The starting design is a 63-residue minibinder that lies along a strand of its target, a bacterial SDR family NAD(P)-dependent oxidoreductase.

Target sequence, possibly a single domain of the protein: MACKHAVEGLTKSAALETAAFNIRVNAVAPGPIQIEMLDRITGSESGKAAMLATVPLKRAGMPEEIADAIIFVASEKASFMTGEVLRVNGGRTAA

Starting binder sequence: SKVHRLILIARLKPKNGKPGPLAVVLVIVDEDQEEGLRRMRAEVEALRKKKPEIEYHFFHLFV

The two are predicted to dock like this:
């Protein structure tokens, strides 16, 4: 089952159902998230390289970069956005 | 394999007696990235201090 597709569908449906109540519903879909540097160095250099090969920006996203996207989508700066899935993944899904 | 959902409900505090708009943000995580998700949540909480006019509520759902 593709649960990711179900969440995207839920986002659209909820956005349509709630718009009359001035409620916006969006989703953020992050790519790989950078975790503690020491854990990365000790065990996963080749695995990390393989994962990042699919990411055009050639790095994982920092947690704060994903948080910034979430706050933007929640804020009034995104007041005309609803039903949208914002992919924040360093370009992984563009190709 | 786990799919994690984070539900953020945000609302601007009332101004002039009128409630602010409500926003719901779902976070879709296709991989087991528990530590990254936890750090992301912590960063959102830290940003709340910079924007105290916004109320945030988090719900973590497993699927």
């Amino acid at each position: 089952m593709a649960c990711k597709h179900a969440v995207e569908g839920l986002t659209k449906s909820a956005a349509l159902e709630t718009a009359a109540f001035n409620i916006r519903v969006n989703a953020v879909a992050p790519g790989p998230i950078q975790i503690e540097m020491l854990d990365r160095i000790t065990g996963s250099e080749s695995g990390k390289a393989a994962m990042l090969a699919t990411v055009p920006l050639k790095r994982a996203g920092m947690p704060e970069e994903i948080a910034d996207a979430i706050i933007f989508v929640a804020s009034e700066k995104a007041s005309f956005m609803t039903g949208e899935v914002l992919r924040v993944n360093g370009g992984r899904t563009a190709a | 394999s786990k799919v994690h959902r984070l539900i953020l409900i945000a609302r601007l505090k009332p101004k002039n007696g009128k409630p602010g708009p409500l926003a719901v943000v779902l976070v879709i995580v296709d991989e087991d990235q528990e530590e990254g998700l936890r750090r992301m949540r912590a960063e959102v909480e830290a940003l709340r201090k910079k924007k105290p006019e916004i109320e945030y509520h988090f719900f973590h759902l497993f699927v």

The binder's second strand forms backbone hydrogen bonds from Val24, Leu26 and Ile28 to the target's Arg24, Asn26 and Val28. Its first helix rests Met40, Val44 and Leu47 against the target helix bearing Ile66, Ala67, Ile70 and Ile71. All structures here are predicted, and every binding outcome is computed from their interfaces rather than measured. Each design mutates the incumbent, the best binder so far.

What does Q33M do to a binder loop whose glutamine hydrogen-bonds to the backbone of target Gly31 and Ile33?

Prediction: The design ranks about the same, and the incumbent stays. Methionine lies against target Pro30 and Ile33, so nonpolar contact may offset the lost hydrogen bonds.

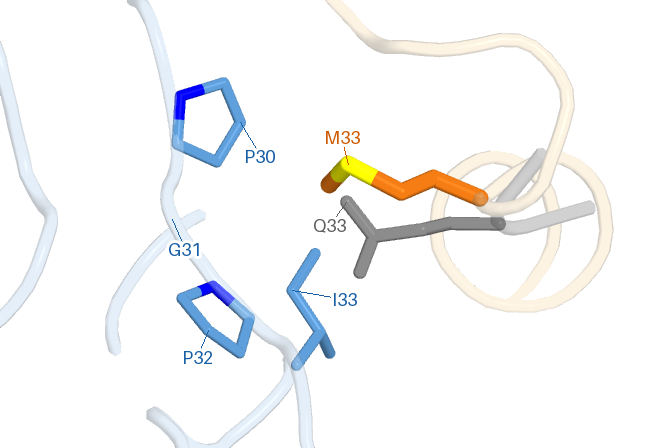
Q33M is shown with the old side chain gray, the new one orange, and target Pro30, Gly31, Pro32 and Ile33 blue. Here and below, any dashes link polar atoms that lie close in one sampled model; a bond that most other predictions lack is treated as absent in the text.

Binder Val3 touches target Cys3, and binder Asp30 forms a salt bridge with target Lys4. How do the strand mutations V3I and D30Q fare together?

Prediction: Predicted affinity holds steady, and neither is kept. Isoleucine reaches both target residues, while glutamine has no stable partner. The salt bridge may be dispensable, or the changes may cancel.

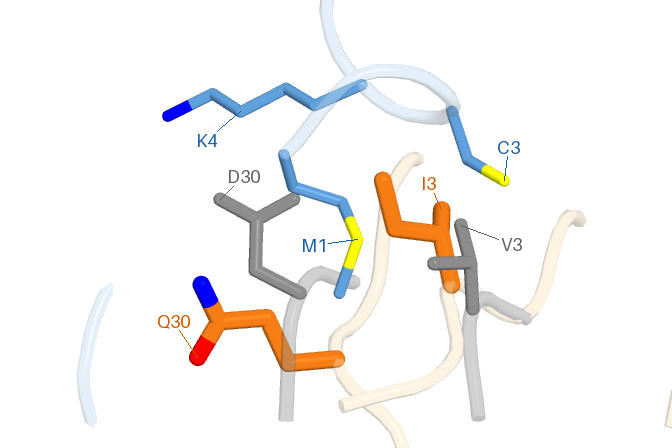
V3I and D30Q appear with target Met1, Cys3 and Lys4.

Arg48, in the binder's first helix, makes no lasting contact with the target. What follows from R48L?

Prediction: Predicted affinity rises sharply, and this design becomes the incumbent. Leucine meets target Ile71, which binder Tyr56 no longer touches. It probably extends the helix's hydrophobic face over a surface poorly suited to a charged side chain.

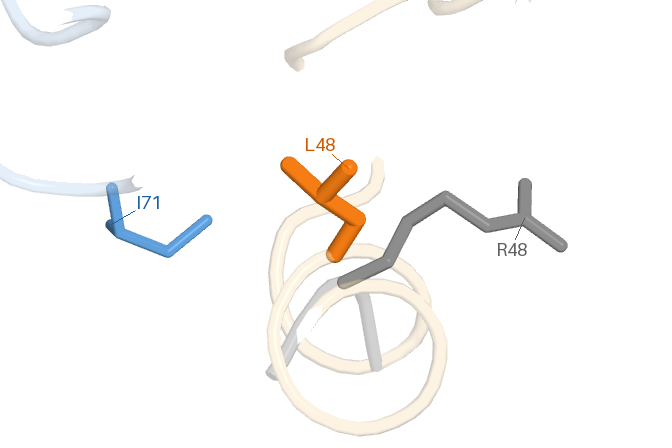
R48L is drawn beside target Ile71.

Binder Lys2, in a loop, has no steady target partner, while helical Met40 rests on target Ile66 and Ile70. How does K2W with M40W compare?

Prediction: It ranks far worse and is dropped. Binder Trp2 finds no partner, Trp40 touches target Ile33 and Ile66, and binder Val29 loses target Pro30. Crowding at position 40 is plausible, but this pair cannot separate the mutations' effects.

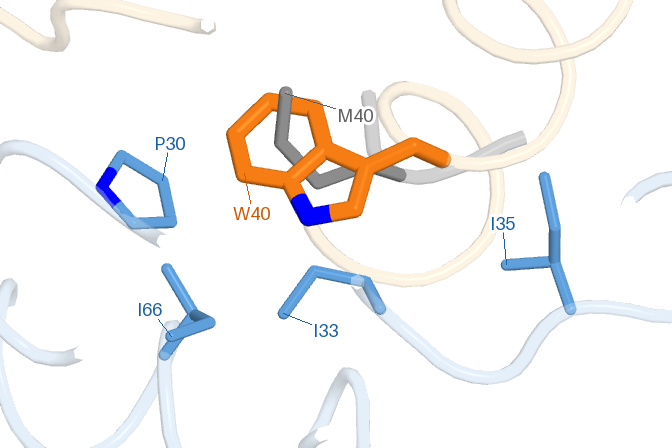
M40W appears with target Pro30, Ile33, Ile35 and Ile66, with the old binder laid onto the new pose.

Gly36 in the binder's first helix only grazes target Ile33 and Ile35. What is the effect of G36S?

Prediction: The mutation is predicted to be harmless, but is not adopted. Serine contacts target Ile33 while binder Gln33 loses its hydrogen bond there, possibly an even trade.

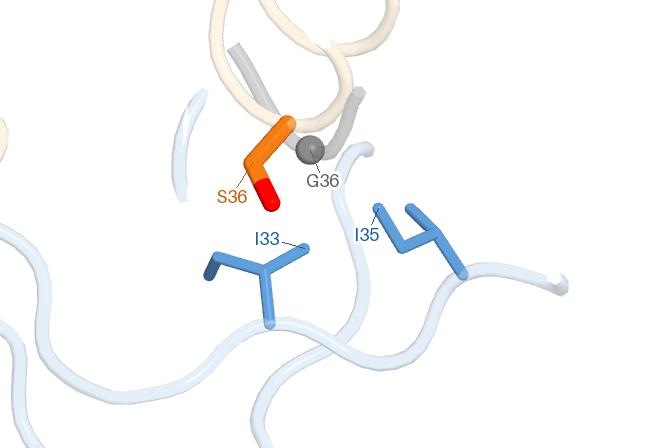
G36S is shown near target Ile33 and Ile35.

What happens when L48P replaces the binder leucine resting on target Ile71?

Prediction: The design is predicted to bind much more weakly, so leucine stays. Proline loses that contact, and binder Val44 parts from target Ile70. Lacking a backbone amide hydrogen, proline probably also distorts the helix.

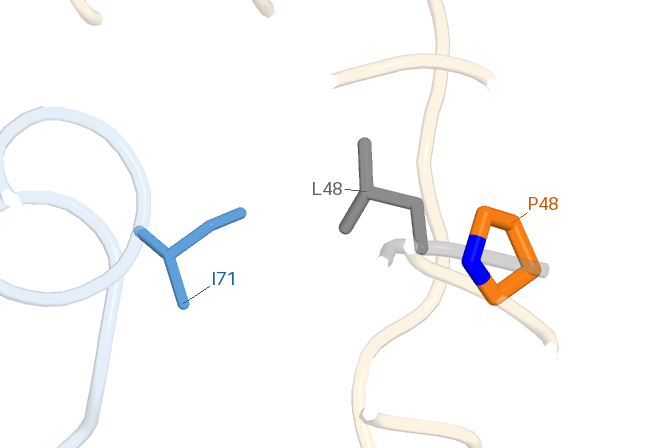
L48P is shown with target Ile71.

Binder Gln33 touches target Pro32 and hydrogen-bonds to the backbone on either side, while binder Val44 sits against target Ala67 and Ile70. Where does Q33V with V44F rank?

Prediction: It ranks far worse, and the incumbent stands. Binder Val33 has no stable contact, and Phe44 meets target Pro63 and Ile66. The pose shifts, breaking binder Ile28's backbone bond to target Val28 and separating binder Val29 from target Pro30. The ring may be too bulky, though neither mutation is isolated.

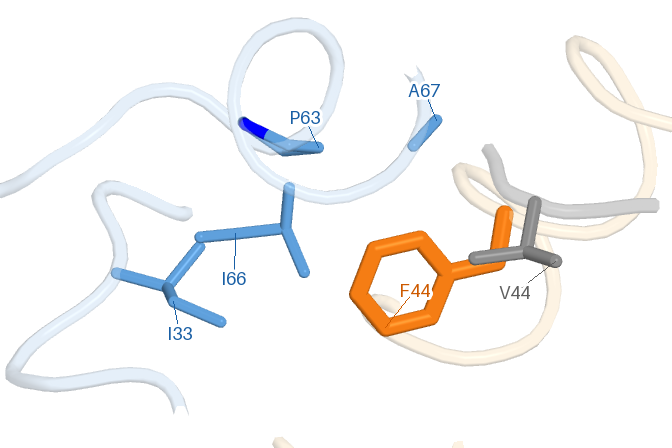
V44F appears with target Ile33, Pro63, Ile66 and Ala67, with the old binder overlaid on the new pose.

Binder Lys2 still lacks a steady partner, and Leu12 on the first strand lies against target Glu76. What comes of K2H with L12K?

Prediction: Predicted affinity is higher, and both mutations enter the incumbent. Binder Lys12 adds a salt bridge to target Glu76, while His2 makes no lasting contact. Charge pairing is a plausible reason, but the gain belongs to the pair.

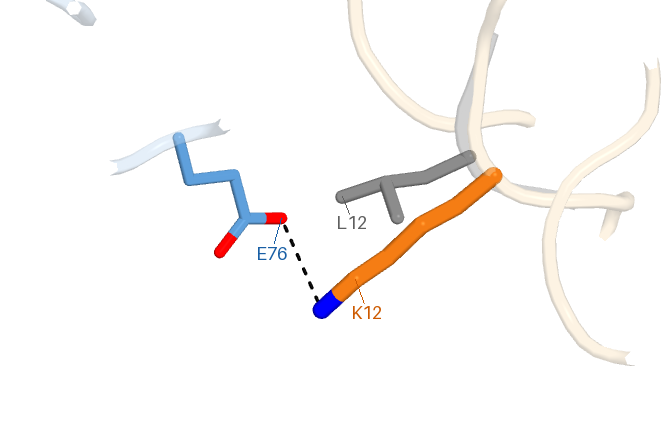
L12K is drawn with target Glu76.

In this incumbent, binder Met40 touches target Pro63, Ile66 and Ile70. What does M40W do alone?

Prediction: Predicted affinity falls steeply, so methionine remains. Tryptophan touches the same residues, but binder Val29 again loses target Pro30, and binder Gln33 loses target Pro32 and Ile33. The rigid ring probably pushes neighbouring parts of the interface apart, whereas flexible methionine fits.

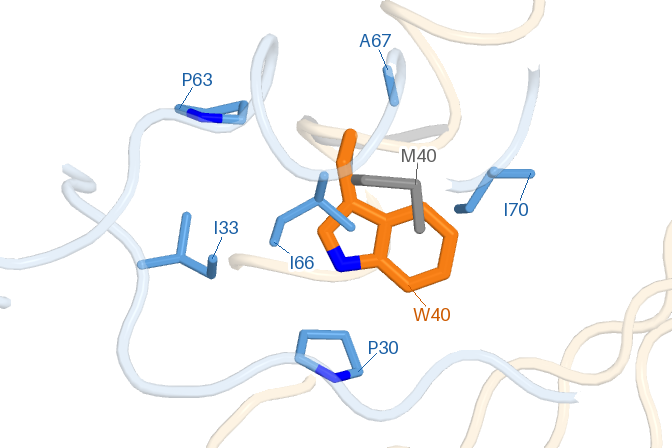
M40W is shown among target Pro30, Ile33, Pro63, Ile66, Ala67 and Ile70.

Arg5, on the binder's first strand, leans on target Val7. How does R5V fare?

Prediction: The mutation is predicted to be helpful and is carried forward. Valine keeps that contact, binder Val3 gains target Lys4, and binder Met40 gains target Pro30, although binder Gln33 loses its hydrogen bonds to the target. Valine's preference for strands and its match to a nonpolar partner may explain the gain.

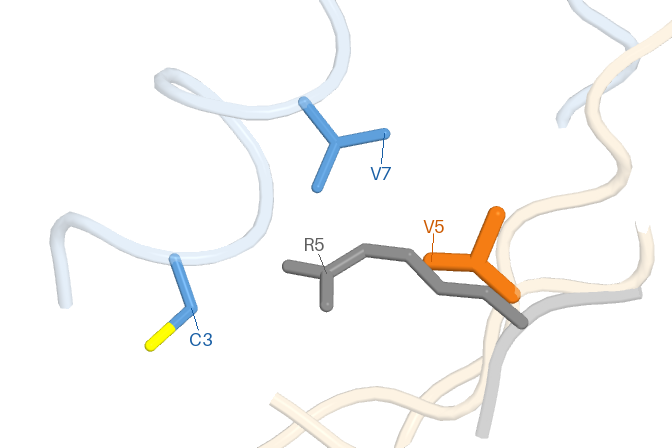
R5V appears beside target Cys3 and Val7.

The binder's terminal Ser1 brushes target Met1 and Cys3, and its Asp30 pairs with target Lys4. What do S1I and D30Q change?

Prediction: The ranking hardly moves, and neither is retained. Isoleucine's contacts remain marginal, and glutamine gives up the salt bridge, only skimming target Met1. Again, that bridge seems to matter little.

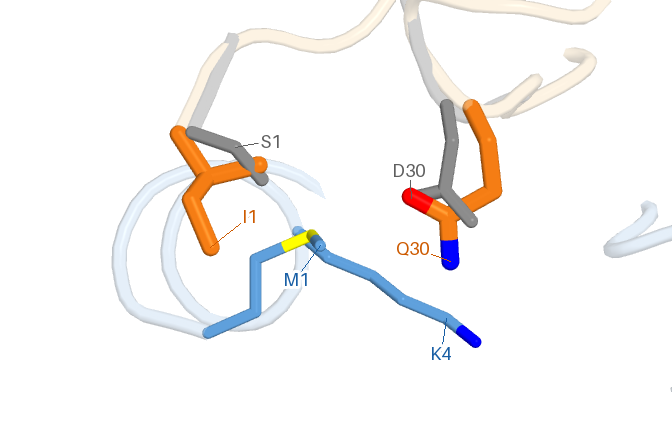
S1I and D30Q are drawn with target Met1 and Lys4.

Binder Lys12 forms a salt bridge with target Glu76, while binder Val24 touches target Val25 and bonds to the flanking backbone. How does K12N with V24L compare?

Prediction: Predicted affinity is about the same, leaving the incumbent in place. Asparagine hydrogen-bonds to target Glu76, and leucine preserves valine's contacts. A neutral polar partner may therefore serve as well as a charge.

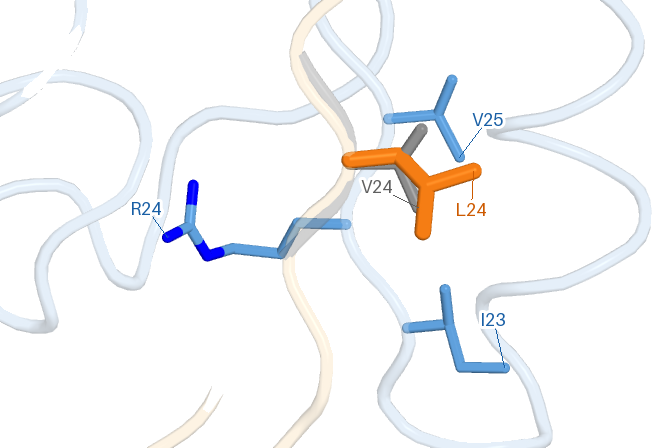
V24L is shown with target Ile23, Arg24 and Val25.

Arg39 in the binder's first helix lies against target Pro63. What results from R39K?

Prediction: The design ranks level with the incumbent, which stays. Lysine keeps that contact and adds target Ile35. Its long hydrocarbon stem probably does much the same job as arginine's.

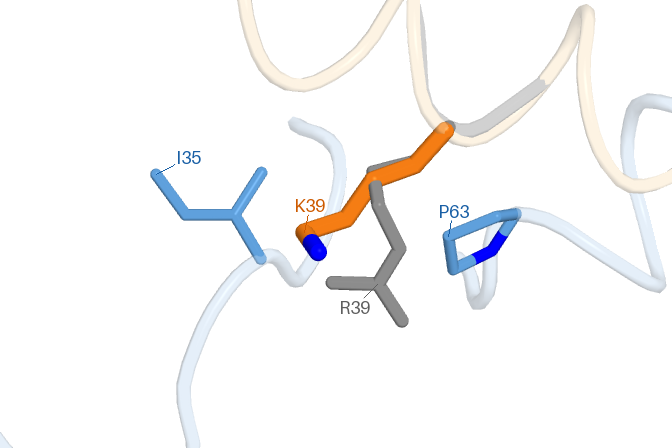
R39K appears with target Ile35 and Pro63.

The binder's loop residue Leu22 touches target Ile23 and shares a backbone hydrogen bond with target Arg24. What about L22Y?

Prediction: It is predicted to bind about as tightly and is not kept. Tyrosine retains both interactions, consistent with a backbone bond that depends little on the side chain.

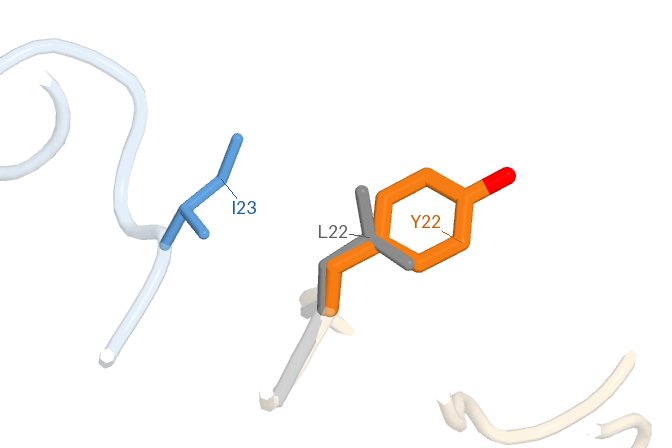
L22Y is drawn next to target Ile23.

Binder Arg39 still rests on target Pro63. How does R39W rank?

Prediction: It ranks about the same, so arginine stays. Like lysine, tryptophan touches target Ile35 and Pro63, suggesting that this position has room for bulk and needs no charge.

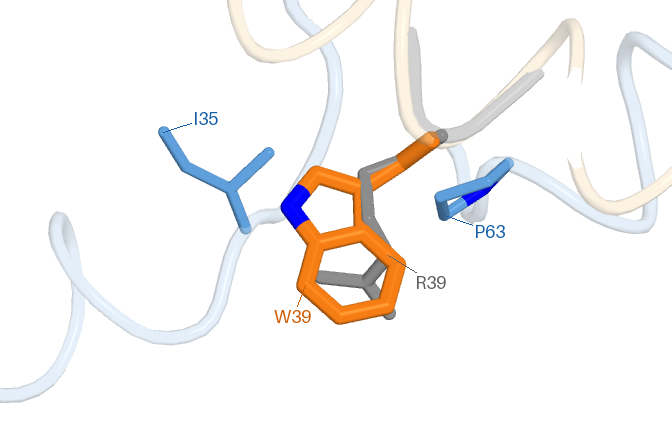
R39W is shown beside target Ile35 and Pro63.

On the binder's second strand, Ile28 contacts target Val7 and bonds to the backbone of target Val28. What does I28Y do?

Prediction: Predicted affinity is essentially unchanged, as is the incumbent. Tyrosine keeps those interactions, reaches target Lys4, Ala27, Ala29 and Val85, and hydrogen-bonds to target Glu8, while binder Val5 loses target Val7. The contacts do not readily explain why this broader reach brings no gain.

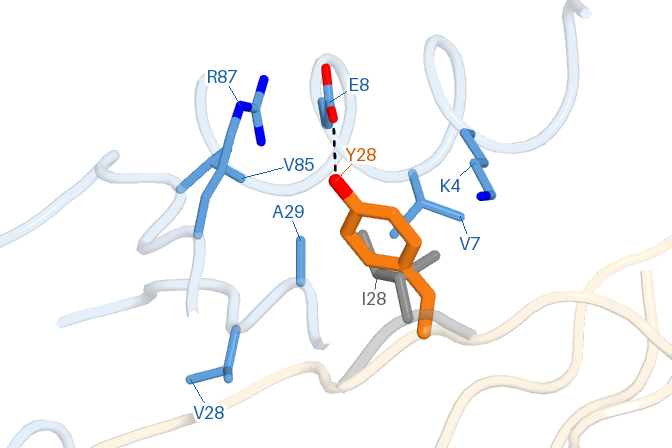
I28Y appears among target Lys4, Val7, Glu8, Val28, Ala29, Val85 and Arg87.

Val63, on the binder's third strand, only just reaches target Cys3. What is the effect of V63M?

Prediction: The mutation is predicted to be harmless and is not adopted. Methionine settles against target Val7, a contact perhaps worth little at the end of a chain.

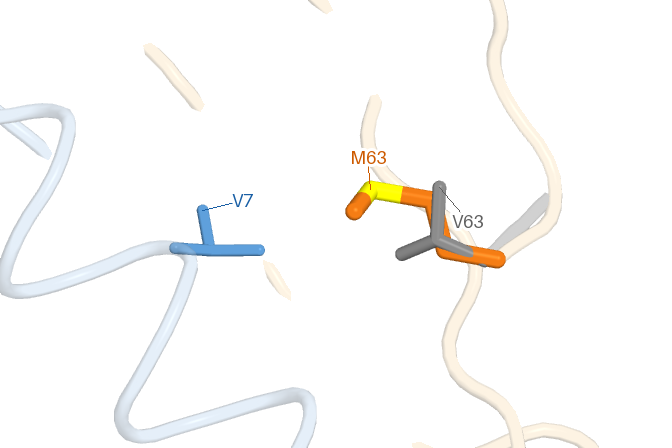
V63M is drawn with target Val7.

The best design overall is the incumbent established by R5V. It carries K2H, R5V, L12K and R48L, ranks far better than the start, and has a confidently predicted interface.

Final binder sequence: SHVHVLILIARKKPKNGKPGPLAVVLVIVDEDQEEGLRRMRAEVEALLKKKPEIEYHFFHLFV

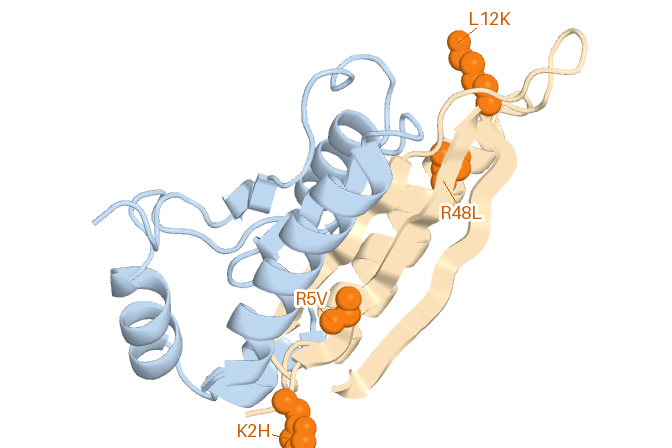
The whole final complex shows the target in pale blue and the binder in pale orange, with side chains that differ from the start as orange spheres.

For this target, the predictions favor a binder that pairs its backbone at positions 22, 24, 26 and 28 with target Arg24, Asn26 and Val28, and presents a hydrophobic helix face to target Ile66, Ala67, Ile70 and Ile71. That face does best with flexible Met40, compact Val44, Leu47 and Leu48, the last giving the largest predicted gain. On the binder's first strand, they favor valine at 5 against target Val7 and, less certainly, lysine or another polar partner at 12 for target Glu76.

Binder positions 22, 28, 30, 36, 39 and 63 tolerate the substitutions tried, and extra contacts alone do not ensure higher predicted affinity. The predictions argue against arginine or proline at 48, tryptophan at 40 and possibly phenylalanine at 44, which is tested only alongside Q33V.